Substitutions in a minibinder against CcmA

A tyrosine in a loop, followed by an arginine and a proline, is the landmark of this site on the heme ABC exporter ATP-binding protein CcmA from Brucella gallinifaecis. Nearby helices supply alanines, leucines and several acidic side chains.

Target sequence: MRLSAENLAGERGGEAIFAKLSFALSSGEALIVTGPNGSGKSTLLRIICGLLAPEEGQIALVEDATTLPVRTACHYLGHQNAMKPALSVRENLLFWQKFNGAAAHDIGEALEAVDLPGVEHLPFGYLSTGQKRRVAIARLLTSYRPLWIVDEPTAGLDRASEARFAELMREHMRDGGMVIAATHIPLGLENVHTLDMAQYSPEDV

Starting minibinder, 82 residues: MSEEERERRREERKAEIRARRRPLAFRANRARWIKGRLERLAESLSGEEREEVEELIEEVAEFIARLEAIRKRLKEELDAEF

Backbone model:
């Protein structure tokens, strides 16, 4: 499986924020997106996952000469956790699991993988900021998608939780998955490509 | 053996069982993804090609069932300990 991006341009608020951005990513590889705040990292991730149309260029995900919609083949974890605060942790995770077509029996296992046993029945809104983020990470485990697109996924987490998520990413990649992560924290991944957004500023290209 | 030592050994065994179960869960979920893609492909085919893809779907379903049976036995082992 191969993800290719060619001559991408993105804007925010009517202003160009990056241009002529190209990369390729294959099964078992990771792309680490770096750059200053406001350089277009989150915009790029939204373009890749299909939540936002690029101003220029194209993205293709190909497996065995068949093109796949990236939106149906990825998990996207943005700055927001994408959970309903009034629903329980279990209800939120079951919704996402059913939406993605996975079986419900993985909920407790997914929570254990992020060290959150016993919170299933709590309203999501009652969790601490760090607990909320770990539930959002657990969502990635409740169903399989070959591409993980994650935006500052461990912001506000302690070092143990960061290490745990890095381990989960390594397991995903070992099984042929792909990761695109916007982060400045070293994750200790193998087969990593780096994309520095500063190199794609409209003034520099 | 102290109560603290017994509790520590119990937690170590739980962690060991979970570490054996987790890779099986990843593979089962990946197999479900592949099965879903084969089901979509079969909907667009007819005749002999469709029958061949439907046979592959059955083989993947069997593979999933075997992984889930192993995961279930490990879960029962975990529950039986505590």

All structures and effects on binding described here are inferred by computation, and none has been observed in an experiment. Each mutant is compared with the parent, the best design up to that point, and every substitution is in the binder.

Mutant 1. W33Y replaces a tryptophan in the binder's first helix with a smaller aromatic residue. The starting design has no reliable placement on CcmA, so the tryptophan's contacts are unknown. The modelled interface is essentially unchanged, and W33 stays. The mutant cannot be placed either, so the tie says little about which ring suits the site.

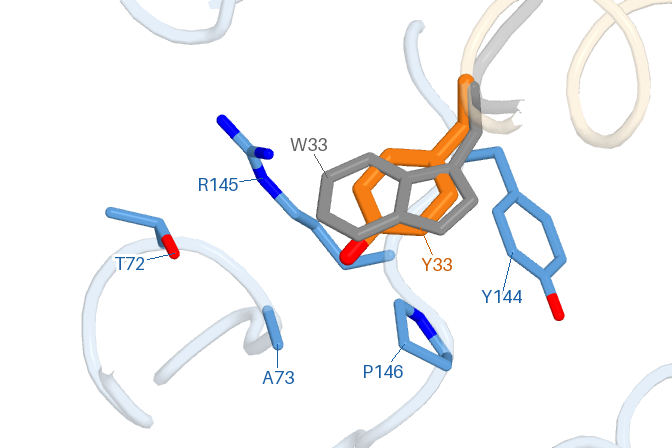
W33Y, with the old side chain in gray, the new one in orange, and target residues T72, A73, Y144, R145 and P146 in blue. In every panel, a dashed line is a polar contact in that particular model; the discussion ignores those that don't recur across predictions.

Mutant 2. R30Q exchanges a first-helix arginine, whose partners are likewise undefined, for a neutral amide. The modelled interface deteriorates. No dependable pose emerges, and although the loss of charge or reach may matter, there are no contacts to confirm it.

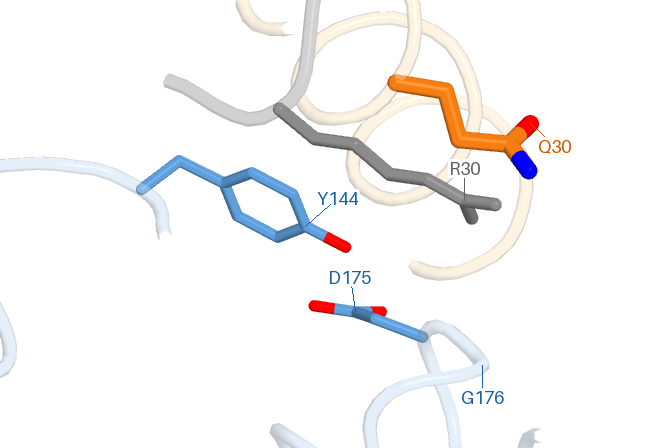
R30Q with target residues Y144, D175 and G176.

Mutant 3. R27Q makes the same exchange about one helical turn earlier, at another arginine without assignable contacts. Here too the modelled interface deteriorates. The binder's position remains uncertain, leaving the result without a structural explanation.

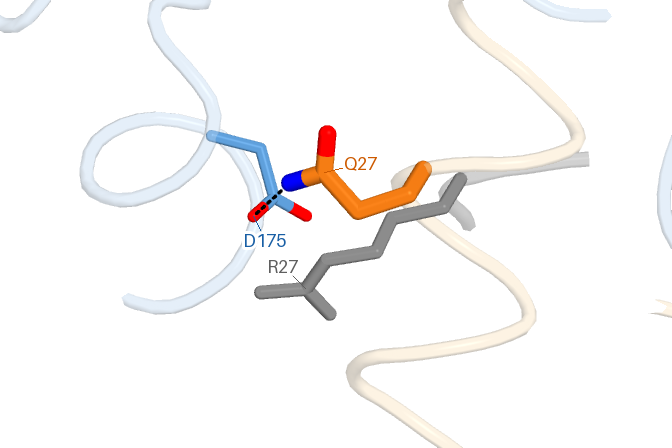
R27Q shown with target residue D175.

Mutant 4. R30Y puts an aromatic ring in place of the arginine in the still unplaced parent. The result is a poorer modelled interface, again with no settled pose. Bulk and a hydroxyl group apparently do not replace what arginine offers.

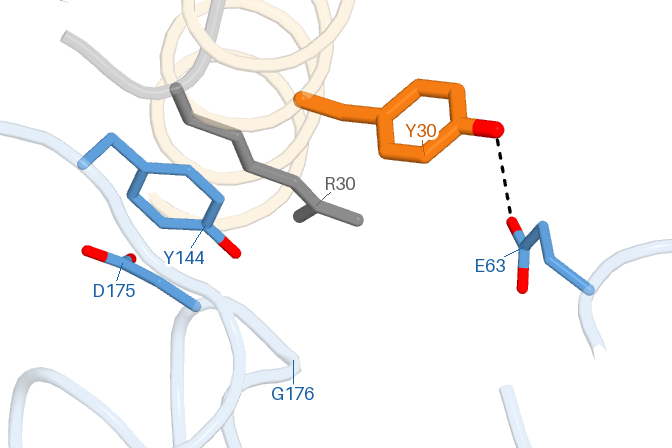
R30Y with E63, Y144, D175 and G176 of the target.

Mutant 5. R30A cuts the same arginine, its contacts still unknown, back to a methyl group. The modelled interface deteriorates, and the binder stays unplaced. An amide, a ring and a small helix-favoring residue all fall short here, which points tentatively to the positive charge they lack.

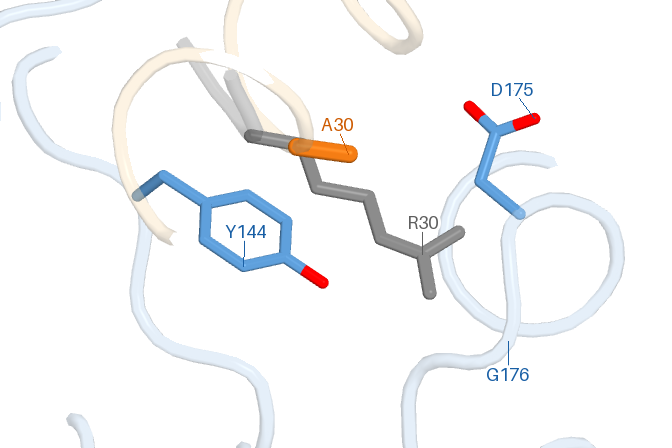
R30A in the starting design, with target residues Y144, D175 and G176.

Mutant 6. R27N installs a short amide where the parent's arginine has no defined partner. Deterioration of the modelled interface follows, with no trustworthy pose, and the starting design remains the parent. Asparagine is a poor helix former, but glutamine also loses here, so lost charge or length is the more plausible common cause.

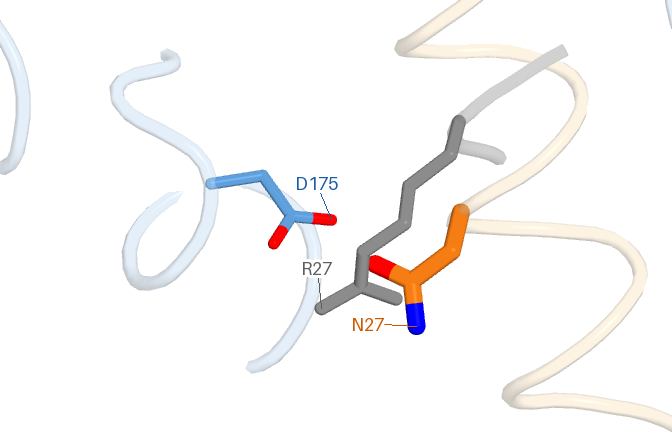
R27N shown with target residue D175.

Mutant 7. F26M swaps a rigid ring in the first helix, with no assignable contacts, for a flexible hydrophobic chain. The modelled interface improves, and this mutant becomes the parent. The binder now takes a defined position, with M26 resting against target E171. Methionine may adapt to a surface that accommodates phenylalanine poorly, though there is no reliable earlier pose for comparison.

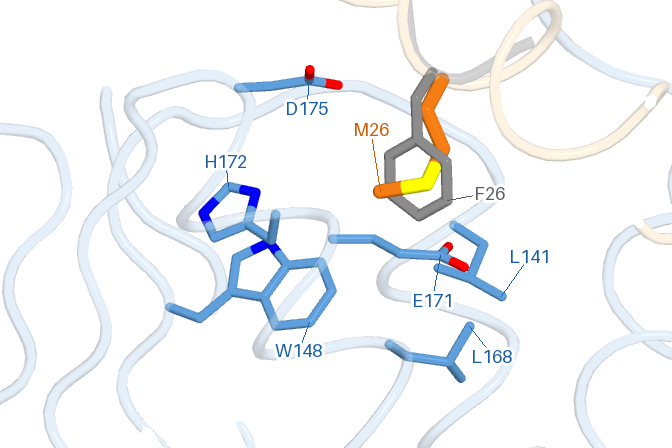
F26M with target residues L141, W148, L168, E171, H172 and D175.

Mutant 8. R30A is now made in the parent carrying M26, where R30 lies against target Y144 and hydrogen-bonds to the backbone of target D175. The modelled interface deteriorates, and the binder loses its defined position. Alanine has neither the reach nor a side-chain donor for that hydrogen bond. Together with the earlier losses at this position, this suggests a preference for a long, positively charged donor.

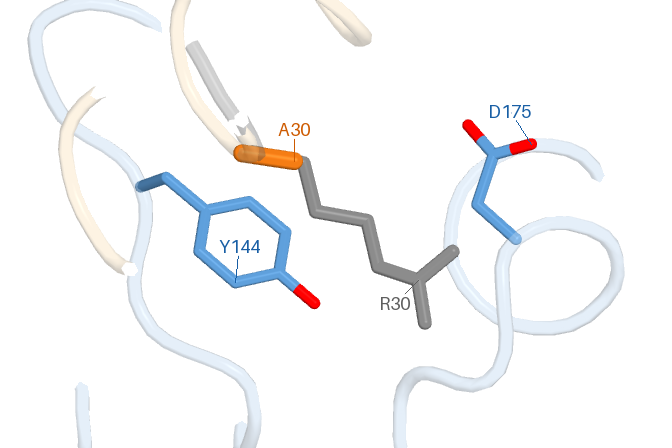
R30A in the M26 parent, with target residues Y144 and D175.

Mutant 9. R22K keeps the charge of a first-helix arginine that sits against target A113. With lysine the modelled interface deteriorates, and the pose becomes uncertain. Positive charge alone seems insufficient here; the flat guanidinium group may offer packing or hydrogen-bond geometry that an amine cannot.

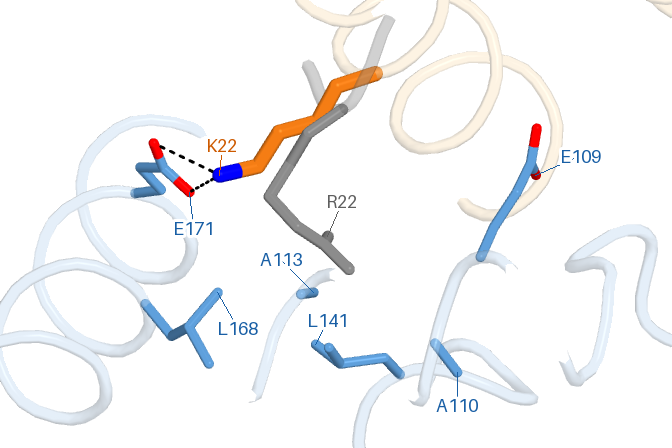
R22K with target residues E109, A110, A113, L141, L168 and E171.

Mutant 10. N29W introduces a large indole into the first helix. The parent's asparagine touches target H105 and hydrogen-bonds to the backbone of target L141. The modelled interface worsens, and no reliable placement survives. A small amide so close to the target's main chain probably occupies a space too tight for tryptophan.

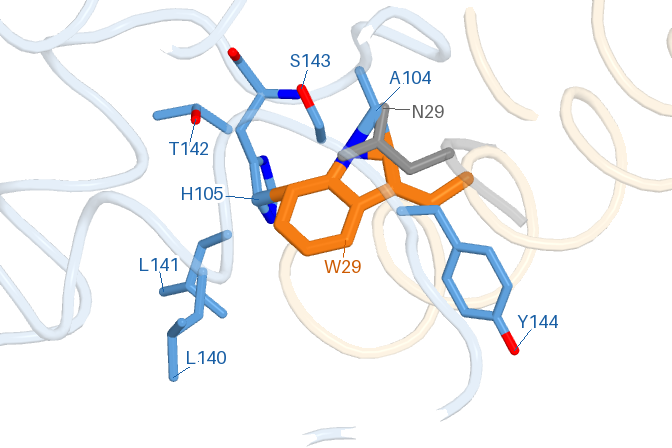
N29W with target residues including H105, L141, T142 and Y144.

Mutant 11. R22H replaces the arginine lying against target A113 with a compact imidazole. This improves the modelled interface, and H22 is carried forward alongside M26. The histidine hydrogen-bonds to target E171, while binder M26 shifts from E171 to target L141. Binder R18 also gains contact with target E112, and binder R21 forms a salt bridge with target D106. A short, flat, polar side chain seems to let the helix settle differently, so the benefit may be spread over several residues.

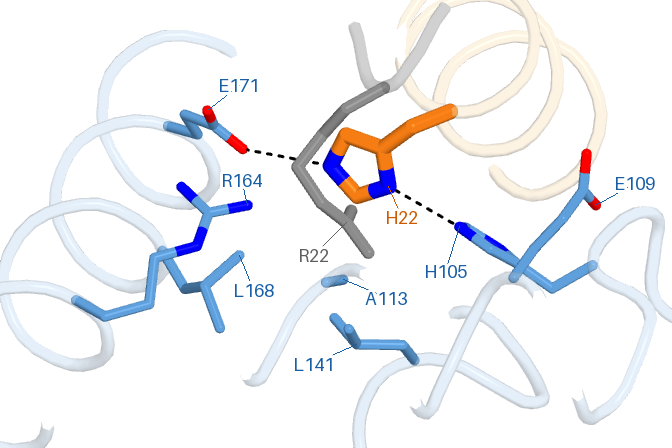
R22H with target residues including A113, L141, L168 and E171.

Mutant 12. A25F enlarges a first-helix alanine that only grazes target H105 and E109. The modelled interface improves, and F25 joins the parent. Its ring lies against target E109, A110 and L141, probably filling space that alanine leaves empty and burying nonpolar surface. Binder R30 gives up some packing against target D175, apparently a tolerable cost.

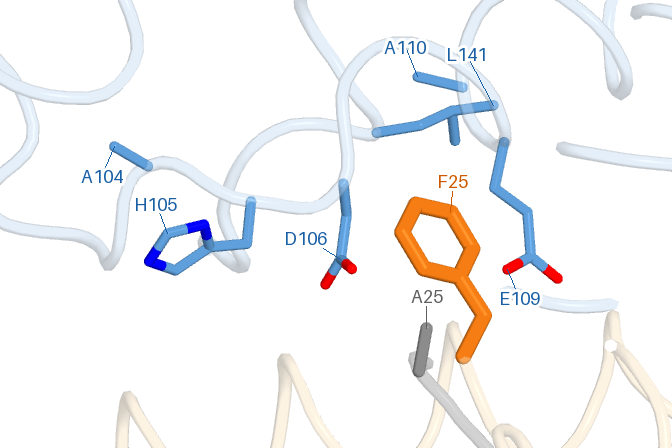
A25F with target residues A104, H105, D106, E109, A110 and L141.

Mutant 13. R21K+H22F+R30A+R71A alters both helices. In the parent, R21 lies along target E109 and forms a salt bridge with it, and H22 hydrogen-bonds to target E171. R30 contacts target Y144 and the D175 backbone, while R71, on the second helix, pairs with target D106 and E109. The modelled interface deteriorates sharply, and none of these substitutions is kept. K21 forms salt bridges with target E109 and E112, F22 nestles against target A113, L141 and L168, and A30 still touches target Y144. Binder F25 also picks up target H105, and M26 reaches target E171 and H172. However, the hydrogen bonds from positions 22 and 30 are gone, and A71 has no lasting partner. The added packing probably cannot repay these polar losses. R30A is already unfavorable alone, but its share of this decline cannot be separated from the others.

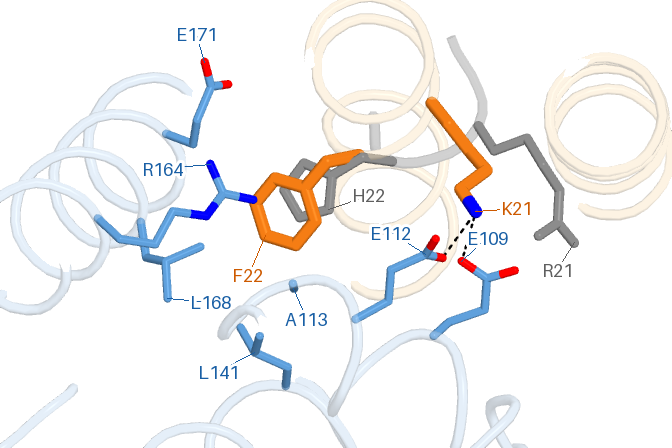
H22F and R21K with target residues E109, E112, A113, L141, R164, L168 and E171.

Mutant 14. W33H shrinks the tryptophan, which in this parent spreads across target A73, Y144, R145 and P146. A large deterioration of the modelled interface results, and the binder can no longer be placed with confidence. Histidine is probably too small and polar to cover this loop. Tyrosine's earlier tie leaves room for other large aromatics, although it comes from a design with no defined pose.

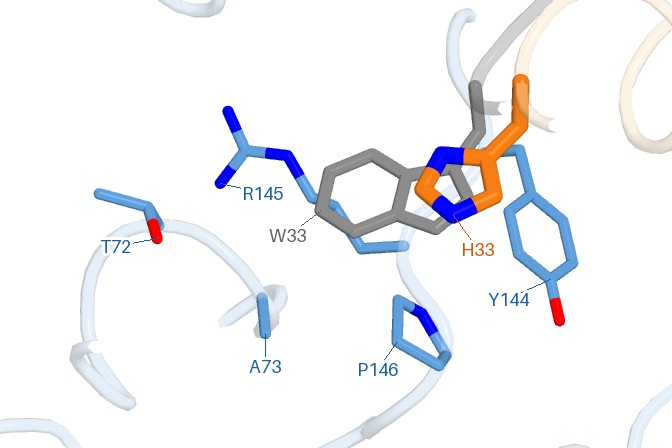
W33H with target residues T72, A73, Y144, R145 and P146.

Mutant 15. R21M+M26R+R30K+L41K redistributes charge along the first helix. In the parent, R21 pairs with target E109, M26 rests on target L141, R30 engages target Y144 and the D175 backbone, and L41 has no persistent contact with CcmA. The modelled interface improves, and all four substitutions are kept. R26 lies against target E171 and forms salt bridges with both E171 and D175, while binder R27 loses its own bridge to D175. K30 preserves the tyrosine contact and the backbone hydrogen bond, M21 only brushes target E109, and K41 finds no steady partner. Matching an arginine to two neighboring acids is a plausible source of the gain, but no mutant isolates it.

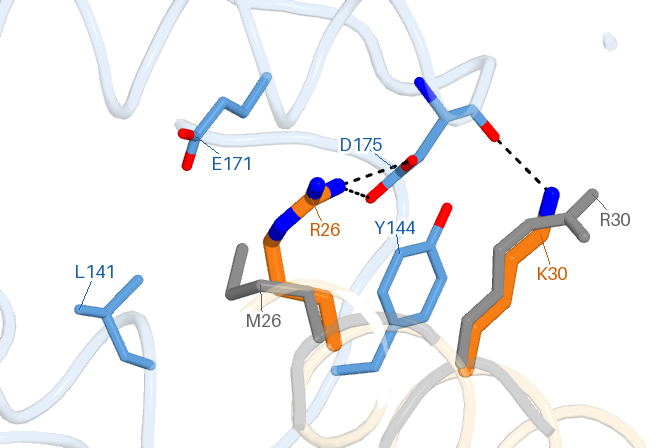
R30K and M26R with target residues L141, Y144, E171 and D175.

Mutant 15 is the best design overall, differing from the start by R21M+R22H+A25F+F26R+R30K+L41K. Its modelled interface is far better than that of the starting design and is predicted with confidence.

Final sequence: MSEEERERRREERKAEIRARMHPLFRRANKARWIKGRLERKAESLSGEEREEVEELIEEVAEFIARLEAIRKRLKEELDAEF

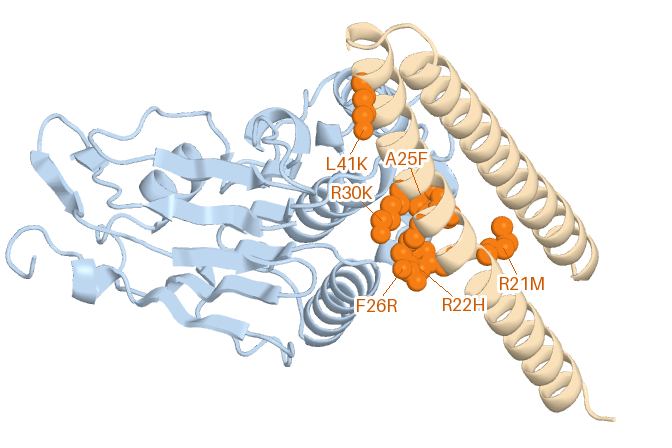
The final complex, with the target in pale blue, the binder in pale orange, and side chains that differ from the start as orange spheres.

Against this face of CcmA, the predictions favor one main helix with two aromatic anchors. A phenylalanine at binder position 25 covers target E109, A110 and L141, and a tryptophan at 33 covers target M1, Y144, R145 and P146. Well-placed hydrogen-bonding side chains accompany them: histidine at 22 for target E171, asparagine at 29 for the target L141 backbone, and lysine or arginine at 30 to lie along target Y144 and reach the D175 backbone.

Around this core, the favored design meets the target's acids with arginines. Binder R26 pairs with target E171 and D175, R18 with target E112, R37 with target E63 while also touching target L68, and second-helix R71 with target D106. These salt bridges appear in the model, but their individual worth is untested.

The predictions argue against a neutral residue at 30, a bulky ring at 29, histidine at 33 and lysine at 22. With less structural support, they also disfavor neutral amides at 27. Added hydrophobic bulk is expected to help where it fills unused space, and is best avoided where it displaces a hydrogen bond to the target.